User: The target is a TIGR02450 family Trp-rich protein from Gammaproteobacteria, and the binder is a nanobody, numbered sequentially along its chain.

Target: MSQIEPSAAGCPPNRFNPRKLRLSKWTARQPRNREKHFLVVELLEDEAGNLLAVELQAVYSGRSQCLDWRELRDGARWRMGWH

Starting nanobody: EVQLVESGGGLVQPGGSLRLSCAASGRTSDIYRQAWYRQAPGKGRELVAGITGRGSPLYADSVKGRFTISRDNAKNTLYLQMNSLRPEDTAVYYCVAADPGRVRSFISSSSAYSYWGQGTLVTVSS

The predicted pose of the binder on its target:
Amino acid sequence: MSQIEPSAAGCPPNRFNPRKLRLSKWTARQPRNREKHFLVVELLEDEAGNLLAVELQAVYSGRSQCLDWRELRDGARWRMGWH
Amino acid sequence: EVQLVESGGGLVQPGGSLRLSCAASGRTSDIYRQAWYRQAPGKGRELVAGITGRGSPLYADSVKGRFTISRDNAKNTLYLQMNSLRPEDTAVYYCVAADPGRVRSFISSSSAYSYWGQGTLVTVSS
């Protein structure tokens, strides 16, 4: 049974264990402001211990953002690893 | 030791706006992460918005797009701009902070925050 849903760009969804995201490497498929490569630097949880978001830090600029962790599943926007 | 003092709460009509402030004093170099929590009557405390040690904001789903957390480092003041307020936003709002000695990762459990303000009441009602 396939768990892969097609993305708008034809890229399969990313699969990963969200609790293992810390220090994972990511590539934006549509880089902005020369920010292509990212590192997950923190996991951000709610009061109950559920993962809410990750803090992604751009390698080039050092700028960070908080992103709903489920957005990393979108293979049209994100690719696992630095490419 | 750090002291946090909230201000800016009040009564506002649905759809209105308020800006909360949290002035930090004391050993403010000990502040790493900050957040706003709220507690409605008869309910538990919940995270509203946080700002990481790197300055990245995050928001609870219930407030995304309506609230903005920001920090003025020169004034040691944390802000929460609340727009499009709803009656369910009625609560006491608390400013909270964690020191760097505790923090390998951001944990949204209320026990992860060493410093709490006294709270400021926000009432959204006709």
């Amino acid at each position: 049974m396939s768990q892969i849903e097609p993305s708008a760009a034809g890229c399969p969804p990313n699969r990963f264990n969200p609790r293992k995201l810390r220090l994972s490497k990511w590539t934006a498929r549509q880089p902005r402001n020369r920010e292509k490569h990212f590192l997950v630097v923190e996991l951000l949880e709610d009061e109950a211990g559920n993962l809410l978001a990750v803090e992604l830090q751009a390698v080039y600029s050092g700028r960070s953002q908080c992103l709903d962790w489920r957005e990393l599943r979108d293979g049209a926007r994100w690719r696992m690893g630095w490419h | 030791e750090v002291q946090l003092v909230e201000s800016g709460g009040g009564l506002v009509q649905p759809g209105g706006s308020l800006r909360l402030s949290c002035a930090a004093s004391g050993r403010t170099s000990d502040i790493y992460r900050q957040a706003w929590y709220r507690q409605a009557p008869g309910k538990g405390r919940e995270l509203v918005a946080g700002i990481t040690g790197r300055g990245s904001p995050l928001y609870a789903d219930s407030v995304k797009g309506r609230f903005t957390i920001s920090r003025d480092n020169a004034k040691n003041t944390l802000y929460l701009q609340m727009n499009s307020l709803r009656p369910e936003d009625t609560a006491v709002y608390y400013c909270v902070a964690a020191d760097p000695g505790r923090v390998r990762s951001f944990i949204s459990s209320s026990s992860a925050y060493s410093y709490w303000g006294q709270g400021t009441l926000v009432t959204v009602s006709s």

Where do they meet?

Expert: The site is an acidic patch of strands and a loop, spanning target V41 to G49, with L52, E55, Q57 and S64 to C66. The nanobody's CDR2 sits around target E55, and its CDR3 lies along target E45 to E47. All structures and outcomes here are computed by a prediction model, with nothing measured in a lab. Each mutant is compared with the template, the best design so far.

User: What do S56V and F106L do?

Expert: This mutant ranks worse. Binder S56 hydrogen-bonds to target E55 and the S64 backbone, while binder F106 only grazes target L43 and E45. Valine may crowd position 56, but the mutant has no reliable modelled pose to confirm this.

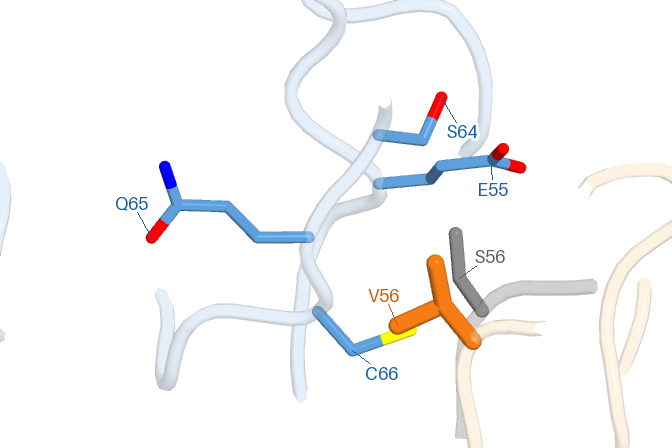
S56V beside target E55, S64 and Q65, with the old side chain gray, the new one orange and target residues blue. The close-ups each come from a single predicted structure, whose polar contacts are dashed; the text counts only contacts that most of the models share.

User: And S56M with S108E?

Expert: It is a far poorer predicted binder and cannot be placed with confidence. Binder S108 hydrogen-bonds to the backbone of target E45 and D46, so glutamate there may be repelled. Methionine may also be too long for position 56.

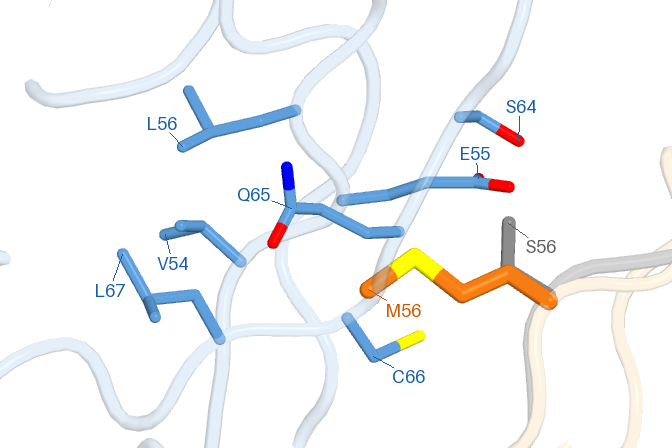
S56M, laid onto the template's pose, near target E55, S64, Q65 and C66.

User: How about R54H and F106H?

Expert: The pair underperforms in silico, with an uncertain pose. Binder R54 rests on target V41 and forms salt bridges with E42 and E55. Histidine, shorter and mostly neutral, probably cannot replace these, though F106H may contribute too.

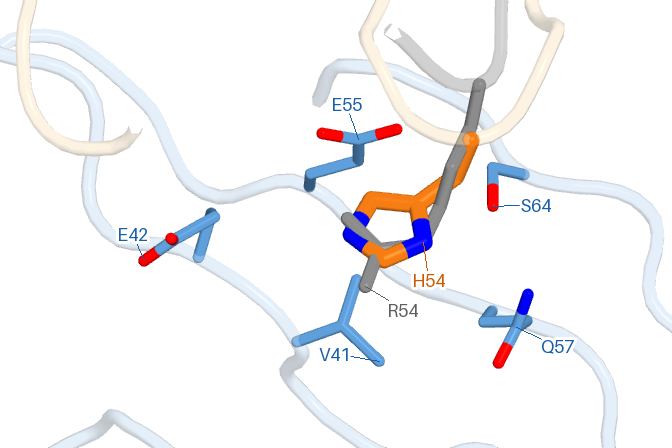
R54H near target V41, E42 and E55.

User: What about S56A and S108T?

Expert: This mutant ranks better and becomes the template. Binder A56 gives up serine's hydrogen bonds but still nestles against target E55, S64 and Q65. Binder T108 loses its backbone bonds and only brushes the target, while target E47 trades a hydrogen bond with binder Y37 for one with binder S109. The hydroxyl at 56 appears dispensable, but the contacts do not clearly explain the gain.

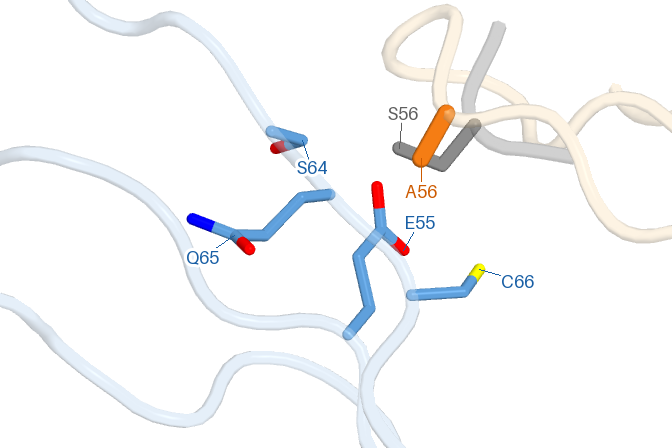
S56A beside target E55, S64 and Q65.

User: What happens with S105T, I107V and S110I?

Expert: The ranking is essentially unchanged, so the template stays. Binder T105 forms a backbone hydrogen bond with target E45, V107 keeps isoleucine's contact with target L44, and I110 skims target E47. Binder S109 loses its bond to E47, perhaps offsetting the new one.

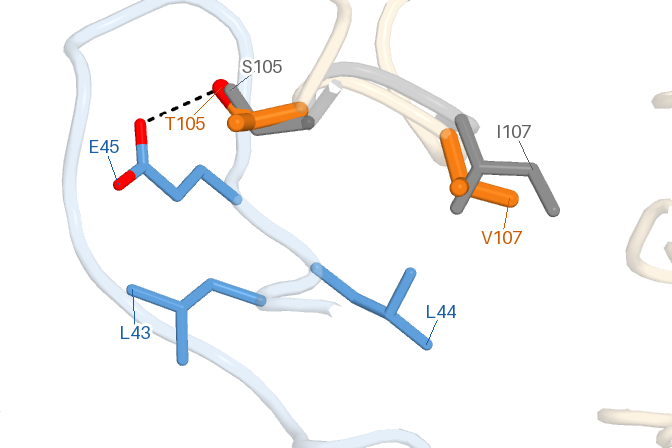
S105T and I107V along target L43, L44 and E45.

User: And R54Q with S109Y?

Expert: It is predicted to bind much more weakly, and no dependable pose emerges. Glutamine lacks the charge that pairs with target E42 and E55, and tyrosine replaces a small residue bonded to target E47. Either could be responsible.

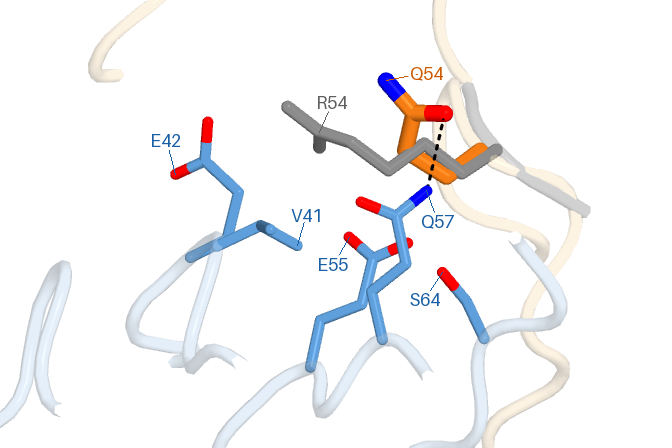
R54Q near target V41, E42 and E55.

User: How do T52M, I107W and S109T fare?

Expert: They rank far worse, leaving the pose unresolved. Binder T52 hydrogen-bonds to target E55, which methionine is ill suited to do. Tryptophan may be too bulky against target L44, and S109T may disturb the bond to target E47.

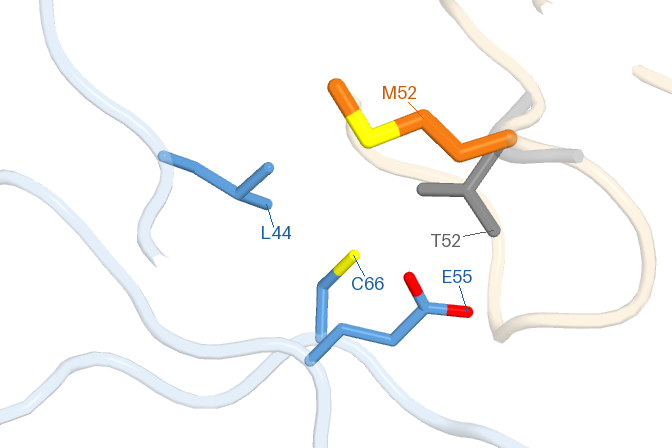
T52M, laid onto the template's pose, near target L44, E55 and C66.

User: What about L58F, F106L and I107V?

Expert: This is a better predicted binder, and all three substitutions carry forward. Binder F58 reaches target L44 as well as C66, and V107 touches target E45 as well as L44. Binder L106 makes no lasting contact, and binder S110 replaces S109 in bonding to target E47. Fuller hydrophobic cover of L44 is a plausible reason, though no substitution is isolated.

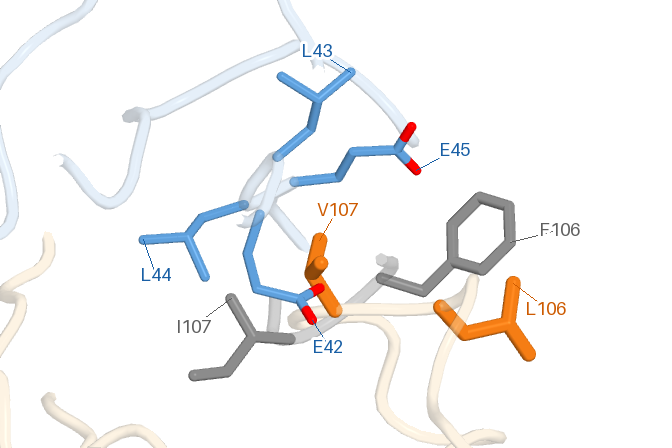
I107V and F106L near target L43, L44 and E45, with the old binder laid onto the new pose.

User: And R54P with S110D?

Expert: The mutant ranks far worse and has no trustworthy pose. Proline removes the salt bridge to target E55 and may distort CDR2. Aspartate puts a negative charge where serine bonds to target E47, which may cause repulsion.

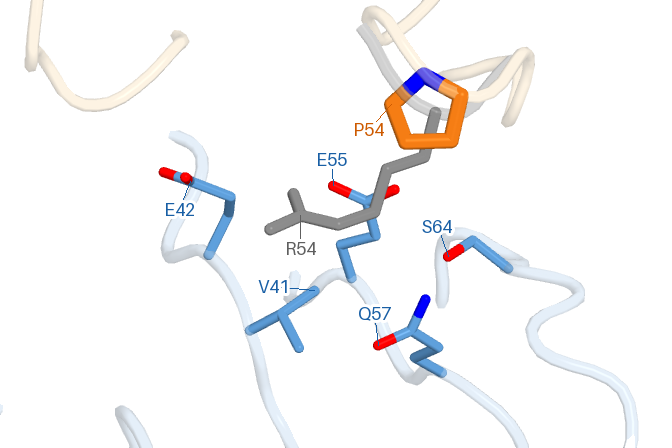
R54P, laid onto the template's pose, near target V41, E42 and E55.

User: What do Y59L, V107W and S109E do?

Expert: They underperform heavily in silico. Binder L59 loses a faint contact with target L52, and W107 keeps target L44 but loses E45. Binder E109 lies against target E47, which no longer bonds to binder S110. Bulk at 107 and the adjacent acids are both plausible causes.

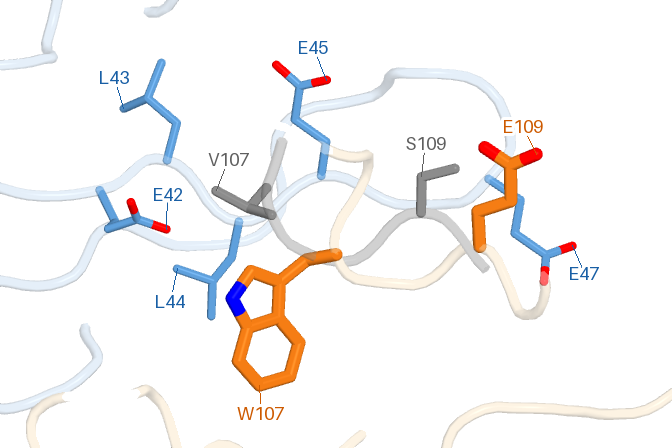
V107W and S109E near target L44, E45 and E47.

User: How about V103S and L106R?

Expert: This mutant is predicted to bind far more tightly and becomes the template. Where leucine has no stable partner, binder R106 forms a salt bridge with target E45, rests on E47 and hydrogen-bonds to its backbone. Binder S105 and V107 also gain backbone bonds with target E45, much as neighbouring strands pair, while binder T108 and S110 lose hydrogen bonds. Position 103 makes no steady contact either way, so arginine amid the acids is the likelier cause, though the two are not separated.

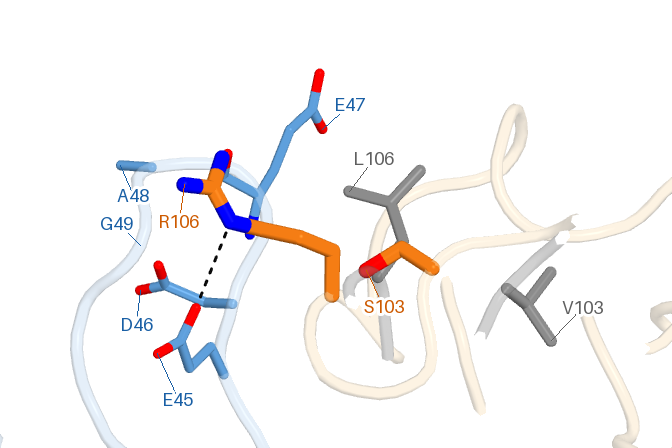
L106R and V103S with target E45 to G49, the old binder laid onto the new pose.

User: And Y32N with S110E?

Expert: It ranks about level with the template and is not kept. Binder position 32, in CDR1, loses a glancing contact with target E42, and position 110 has no steady partner before or after. Binder R54 loses its salt bridge to E42, suggesting that this particular bridge is expendable.

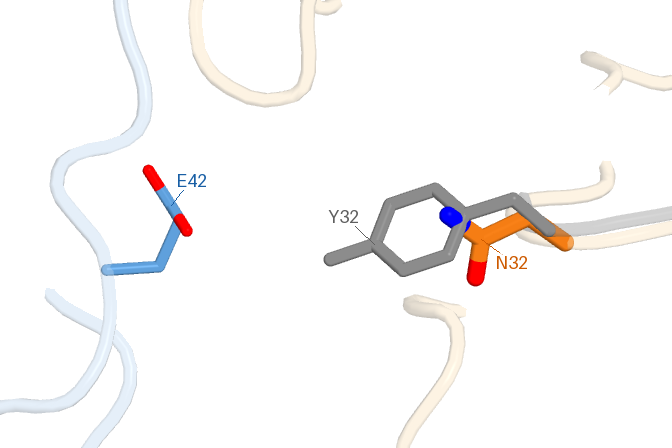
Y32N near target E42.

User: What happens with R106Y and V107Y?

Expert: The result is a far poorer predicted binder. The tyrosines still touch target E47 and L44, respectively, but the salt bridge to target E45 and both positions' bonds to the target backbone disappear. New links from binder R104 to target E42 and binder S109 to target E47 apparently do not compensate.

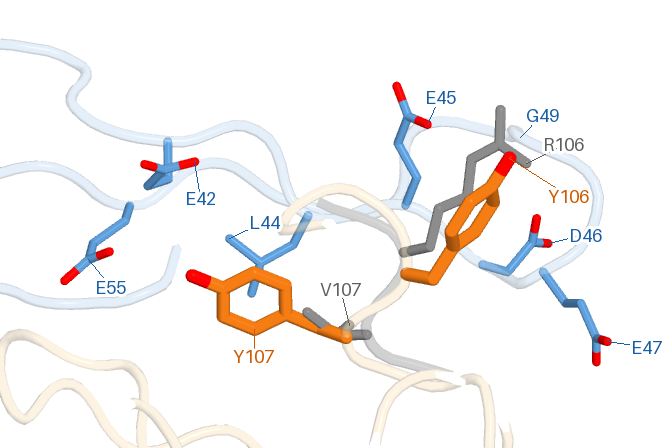
R106Y and V107Y near target L44, E45 and E47.

User: What about R54Y and T108I?

Expert: This pair ranks far worse. Binder Y54 still lies on target V41 and E55 but forms no salt bridges, suggesting that packing alone is insufficient. Binder I108 gains contact with target L52 but loses threonine's bond to the target E47 backbone, which may also matter.

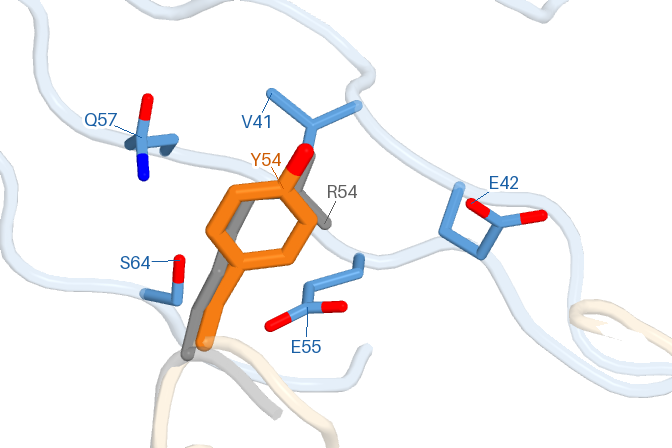
R54Y near target V41, E42 and E55.

User: And D30S with G101R?

Expert: Predicted binding is much weaker. Neither binder position holds a target contact before or after, yet the pose shifts and binder S105 loses its backbone bond to target E45. Direct contacts do not explain this; glycine may permit a CDR3 shape that arginine disfavors.

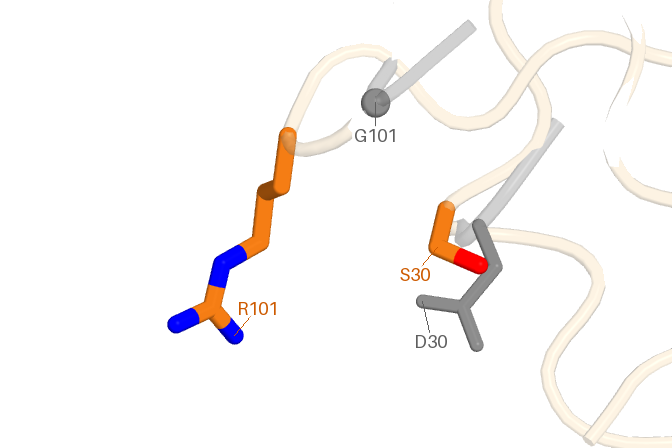
D30S and G101R, with no target residue close enough to draw.

User: How do A56F, R106I and T108N fare?

Expert: They underperform by a wide margin in silico. Binder F56 keeps target S64 but loses E55 and Q65, and I106 loses the salt bridge to target E45 and the bond to E47. Binder N108 bonds to the target backbone at E45 instead of E47. Bulk at 56 and lost charge at 106 may both contribute.

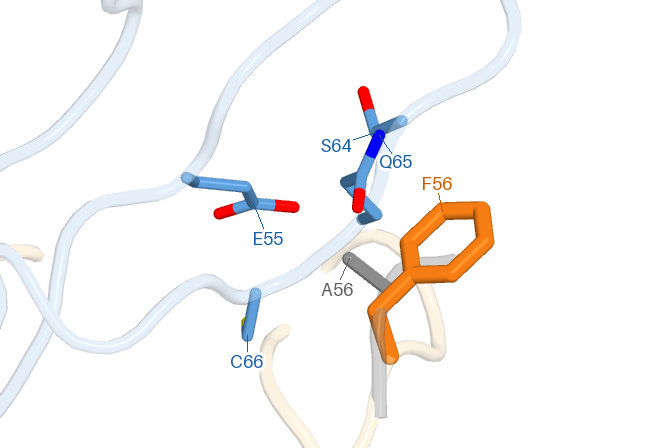
A56F beside target E55, S64 and Q65.

User: What do T52Y and S109R do?

Expert: The mutant ranks far worse, with no reliable placement. Tyrosine may not fit where binder T52 sits between target L44 and E55. Arginine might seem suited to target E47, which binder S109 touches, but its own effect cannot be separated.

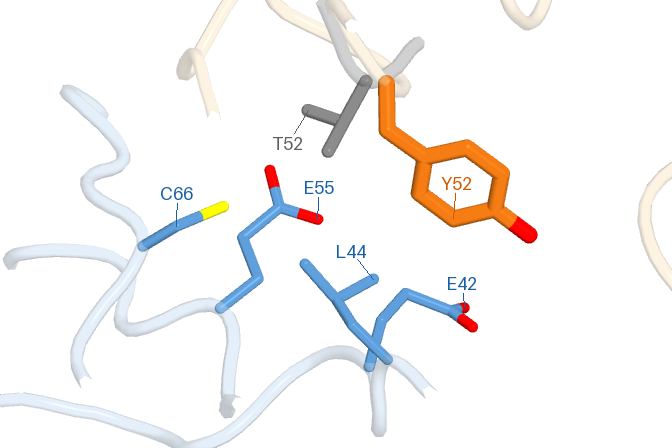
T52Y, laid onto the template's pose, near target E42, L44, E55 and C66.

User: Which design is best overall, and what does this target want?

Expert: The template carrying S56A, L58F, V103S, F106R, I107V and S108T ranks far better than the start and has a confidently predicted interface.

Its sequence: EVQLVESGGGLVQPGGSLRLSCAASGRTSDIYRQAWYRQAPGKGRELVAGITGRGAPFYADSVKGRFTISRDNAKNTLYLQMNSLRPEDTAVYYCVAADPGRSRSRVTSSSAYSYWGQGTLVTVSS

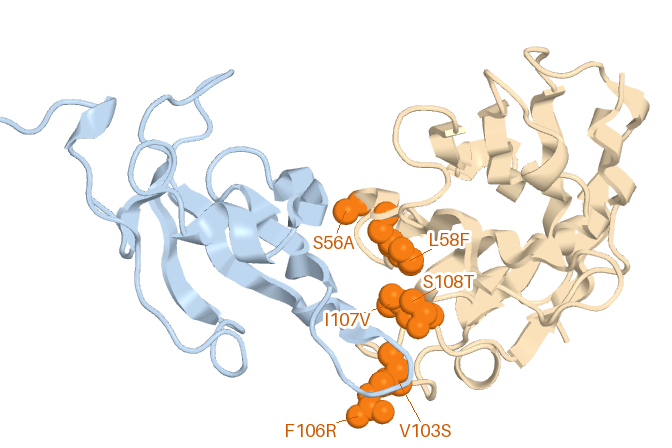
The whole final complex, with the target pale blue, the binder pale orange and side chains that differ from the start as orange spheres.

The predictions favor two binder arginines facing the target's acids: R54 at E55 and E42, and R106 at E45. Between them, binder F58 and V107 cover target L44 with hydrophobic side chains, while compact, polar T52 bonds to target E55. They also favor a small residue at binder position 56, and a CDR3 that hydrogen-bonds to the target backbone through positions 105 to 108.

Since every mutant combines substitutions, the cautions are inferences. In the binder, the predictions argue against replacing R54, R106 or G101, adding large side chains at 52, 56, 107 or 109, and placing acids directly against target E45 to E47.